Editing an antibody Fv against a Rhizobium Rap1a domain protein

The target is a Rap1a immunity protein domain-containing protein from Rhizobium, possibly just one domain of it. The site is mostly helical, with a few loop residues.

Target sequence: MSSIAVAVLLAVVTSKSPTGFTDAGLLIADCNSSSRQLVSGYVIGWLDKWNRDDFLARRGIAQSIPNVRAMTNWGYFGESVGVDICISPQLDPAKITGMFCDFLTHNPTLKDAPAEDVMNTFTRGNFLCDKQ

Starting Fv: VH: EVKLEESGGGLVQPGGSMKLSCVASGITFSDRYMSWVRQSPEKGLEWVAEIRKEFQNYATHYAASVKGRFTISRDDSKSSVYLQMNNLRPEDTGIYYCTTDPGRFFGIDYWGQGTSLTVSS VL: DIVLTQSPASLAVSLGQRATISCRASESLRFDLINDLNWFQQRPGQPPKLLIYAASRLESGVPARFSGSGSGTDFSLNIHPMEEDDTAMYFCQQNYKVPYTFGGGTKLEIK

Numbering is sequential along each chain. Binder residues are marked VH or VL, and unmarked residues belong to the target. All structures and changes in binding here are computed, not measured. Each trial edits the best design so far, the incumbent, and is compared with it.

1. VH F55V with VL Y53Q is predicted to strengthen binding, and becomes the incumbent. In CDR-H2, valine keeps phenylalanine's contacts with L91, M99 and F127 and adds K95, so this largely hydrophobic patch apparently needs no ring. The framework edit removes a glancing contact with H106. Elsewhere, VH D31 loses its salt bridge to K95, while VH R104 reaches N126. Neither edit can be credited alone.

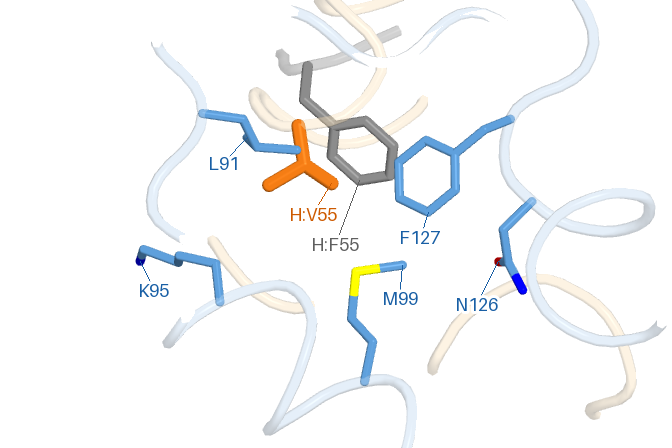
VH F55V, with the old side chain gray, the new one orange, and target L91, K95, M99 and F127 blue. Here and below, any dashes link polar atoms that lie close in one sampled model; the text goes by what most predictions agree on, which may be fewer bonds.

2. With VH V55E and F105I plus VL F31E and R57T, predicted binding is far weaker. In the incumbent, VH F105 lies against F103, T121 and G125, VL F31 against T121, R124 and G125, and VL R57 hydrogen-bonds to H106 and N107. The variant has no reliable pose, but removing two rings from one surface is a plausible cause.

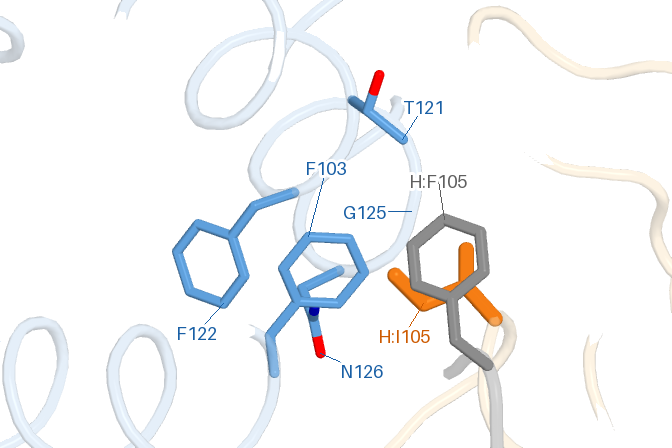
VH F105I beside target F103, T121 and G125.

3. VH Y33I, R104Q and F105W with VL F31L underperform badly in silico. VH R104, VH F105 and VL F31 all originally meet G125, where the lack of a side chain allows close approach to the helix. Reshaping all three may spoil that fit, though no trustworthy pose shows how.

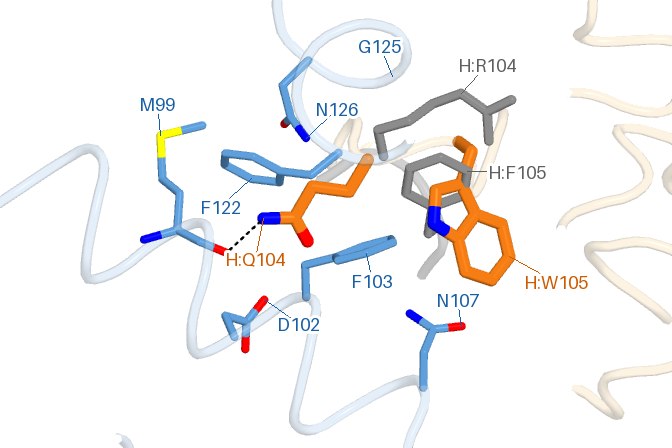
VH R104Q and F105W near target F103, F122, G125 and N126.

4. VH D31W, K53R and F105M with VL I34R are predicted to weaken binding greatly. VH F105 and VL I34 both contact F103 in the incumbent, and a flexible methionine and a charged arginine may suit that ring poorly. This is only an inference, since the variant cannot be placed with confidence.

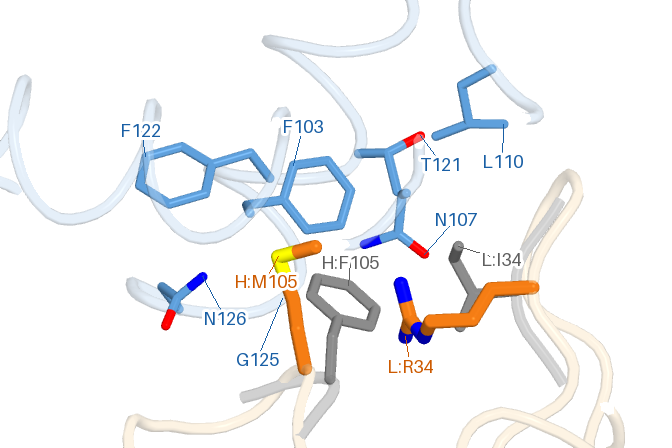
VH F105M and VL I34R, overlaid on the incumbent's pose, near target F103, L110 and T121.

5. VH V55R with VL F31L is expected to be a much weaker binder. No dependable pose emerges. Arginine would bring positive charge near K95, where valine sat, and leucine may cover T121, R124 and G125 less well than a flat ring. Either or both could be responsible.

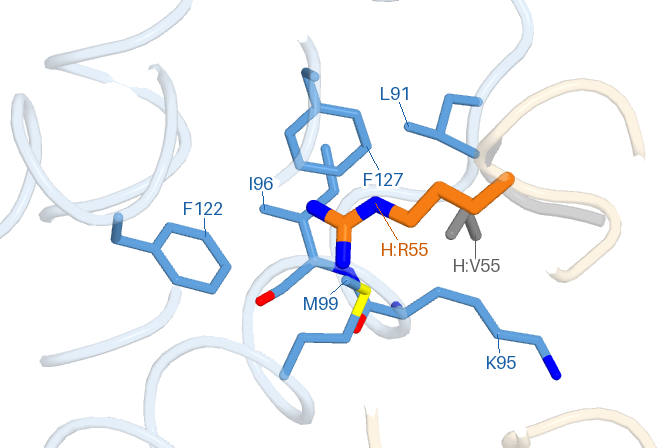
VH V55R, overlaid on the incumbent's pose, near target L91, K95, M99 and F127.

6. For VH F105G and F106M with VL F31G and L33G, predicted binding is sharply reduced. The glycines remove side chains that covered F103, L110, T121 and G125, and may also loosen CDR-H3 and CDR-L1. The ring against D102 and H106 goes too. The resulting pose is uncertain.

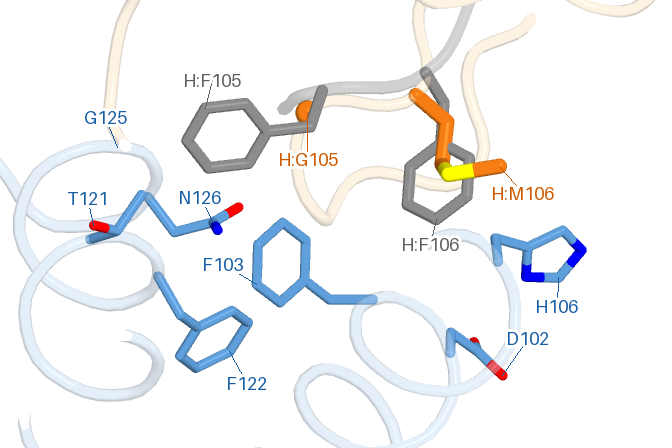
VH F105G and F106M, overlaid on the incumbent's pose, near target D102, F103, H106 and G125.

7. VL R57Q outperforms the incumbent in silico and is carried forward. This CDR-L2 arginine touched H106 and hydrogen-bonded to its backbone and to N107, whereas glutamine bonds to T109. VL L33 also regains D117, while VH R104 loses N126 and VL F31 loses T121. The gain belongs to this one edit, perhaps because a shorter, neutral amide pairs well with threonine.

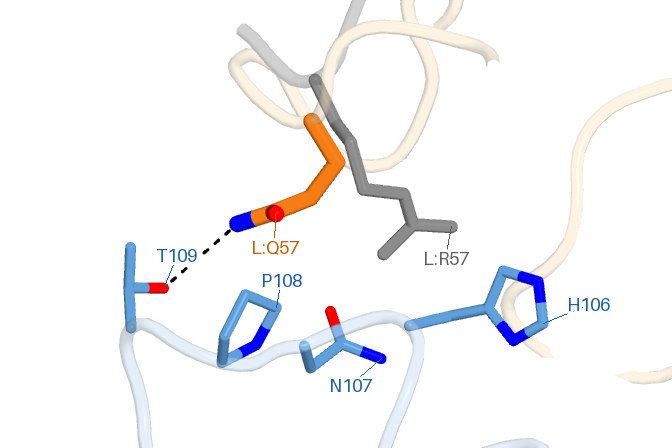
VL R57Q beside target H106, N107, P108 and T109.

8. VH I108M leaves predicted binding essentially unchanged, so the incumbent stays. Neither side chain makes a lasting target contact from this CDR-H3 position, which fits a neutral hydrophobic swap.

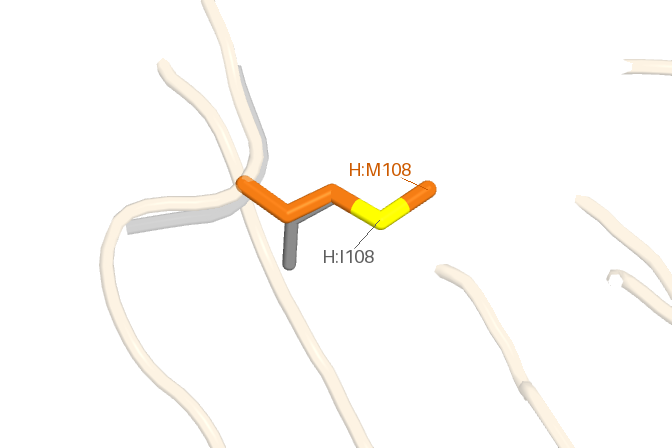
VH I108M, with no target residue close enough to draw.

9. After VH V55E and D101Q, predicted binding is about the same, and neither is kept. Glutamate retains valine's contacts with L91 and M99 and also touches K95, whose positive charge may help accommodate it. VH position 101 has no stable target contact either way. This suggests that VH V55E alone does not explain trial 2.

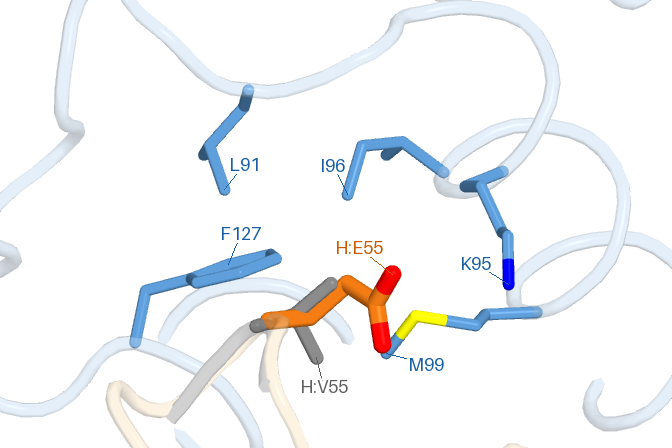
VH V55E among target L91, K95, M99 and F127.

10. VH F105Y and F106Y with VL D32T and I34P make predicted binding much weaker. VL D32 had a salt bridge to R124, which threonine cannot replace, and a hydrogen bond to T121. Proline may distort CDR-L1 beside F103, and both new tyrosine hydroxyls need room. Without a credible pose, these remain possibilities.

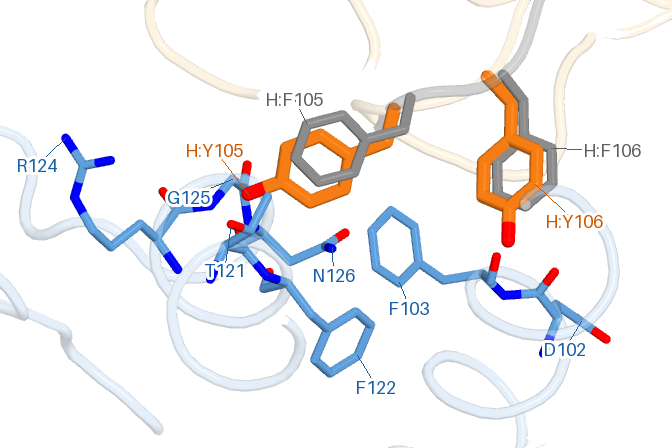
VH F105Y and F106Y, overlaid on the incumbent's pose, near target D102, F103, T121 and G125.

11. VH Y33W performs about like the incumbent in silico and is not adopted. The CDR-H1 tyrosine only grazes N126, and the larger tryptophan finds no persistent contact.

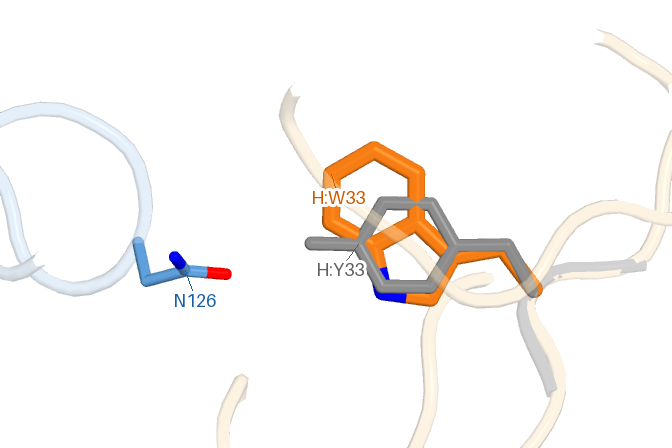
VH Y33W near target N126.

12. With VH R104K and F105Y plus VL F31L and Q57N, predicted binding is greatly reduced. VH K104 keeps G125 and adds a backbone hydrogen bond to N126. VH Y105 keeps its packing and bonds to the backbone of T121 and G125. However, VL L31 only brushes T121 and G125, where phenylalanine rested on R124 and G125, and VL N57 bonds to N107 instead of T109. The VL losses may outweigh the new hydrogen bonds, which must also pay for displacing water.

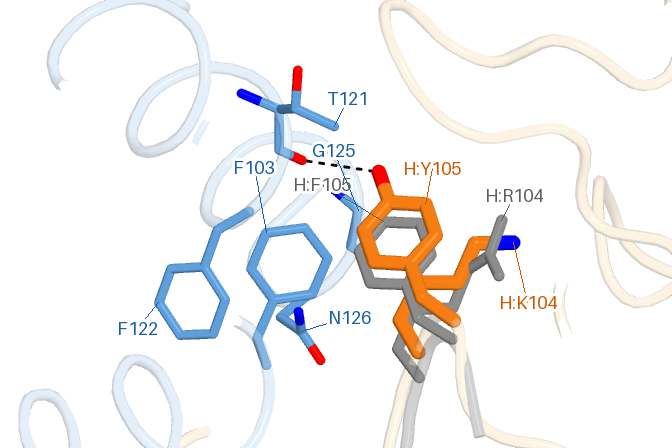
VH F105Y and R104K beside target F103, T121, G125 and N126.

13. VH K53N, D101Q and I108M with VL Q53S improve predicted binding, and all four are kept. VL S53 hydrogen-bonds to H106, which glutamine scarcely reached. VH N53 gives up lysine's contact with M99, the other two edits have no lasting contacts, and VL D32 loses its hydrogen bond to T121. The serine is a plausible source of the gain, but no variant isolates it.

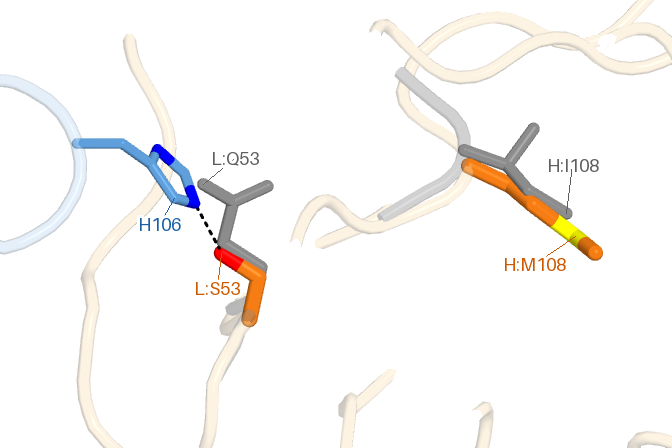
VL Q53S and VH I108M with target H106.

14. VH F106L is predicted to weaken binding and is dropped. Leucine still contacts D102 and H106 and adds F103, and VL Q57 engages T109 further, but VL S53 loses its hydrogen bond to H106. The aromatic ring may help hold that histidine in place.

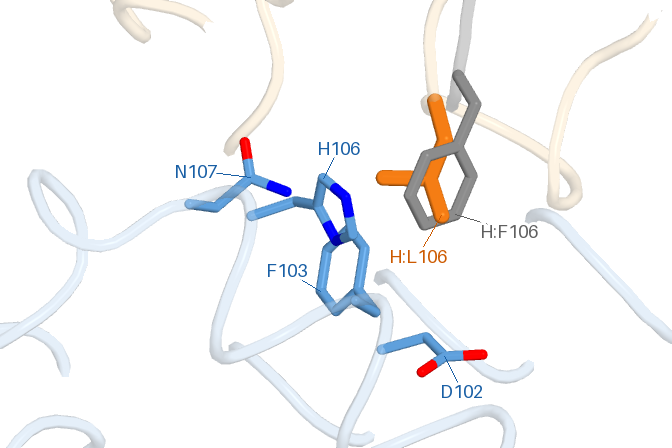
VH F106L beside target D102, F103, H106 and N107.

The best design comes from trial 13 and is expected to be a far stronger binder than the start, with a confidently modelled interface. It carries VH K53N, F55V, D101Q and I108M, and VL Y53S and R57Q.

Final Fv: VH: EVKLEESGGGLVQPGGSMKLSCVASGITFSDRYMSWVRQSPEKGLEWVAEIRNEVQNYATHYAASVKGRFTISRDDSKSSVYLQMNNLRPEDTGIYYCTTQPGRFFGMDYWGQGTSLTVSS VL: DIVLTQSPASLAVSLGQRATISCRASESLRFDLINDLNWFQQRPGQPPKLLISAASQLESGVPARFSGSGSGTDFSLNIHPMEEDDTAMYFCQQNYKVPYTFGGGTKLEIK

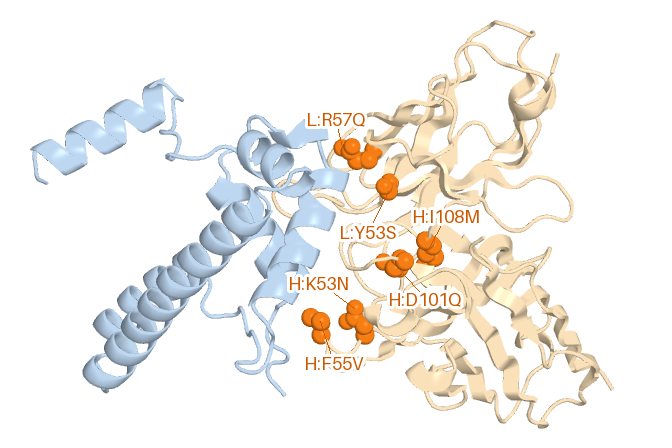
The final complex, with the target pale blue, the binder pale orange and side chains that differ from the start as orange spheres.

For this target, the predictions favor a hydrophobic center: VH F105 on F103, T121 and G125, VL F31 on R124 and G125, and VH F106 on D102 and H106, flanked by aliphatic VL L33 and I34. Of these, only VH F106 is tested alone. Around them, the favored design has acidic VH D31 and VL D32 opposite K95 and R124, glutamine at VL 57 for T109, and serine at VL 53 for H106. Valine suffices at VH 55, and glutamate appears tolerated. The predictions argue against leucine at VH 106 and against combinations that replace VH F105 or VL F31, even when they add hydrogen bonds.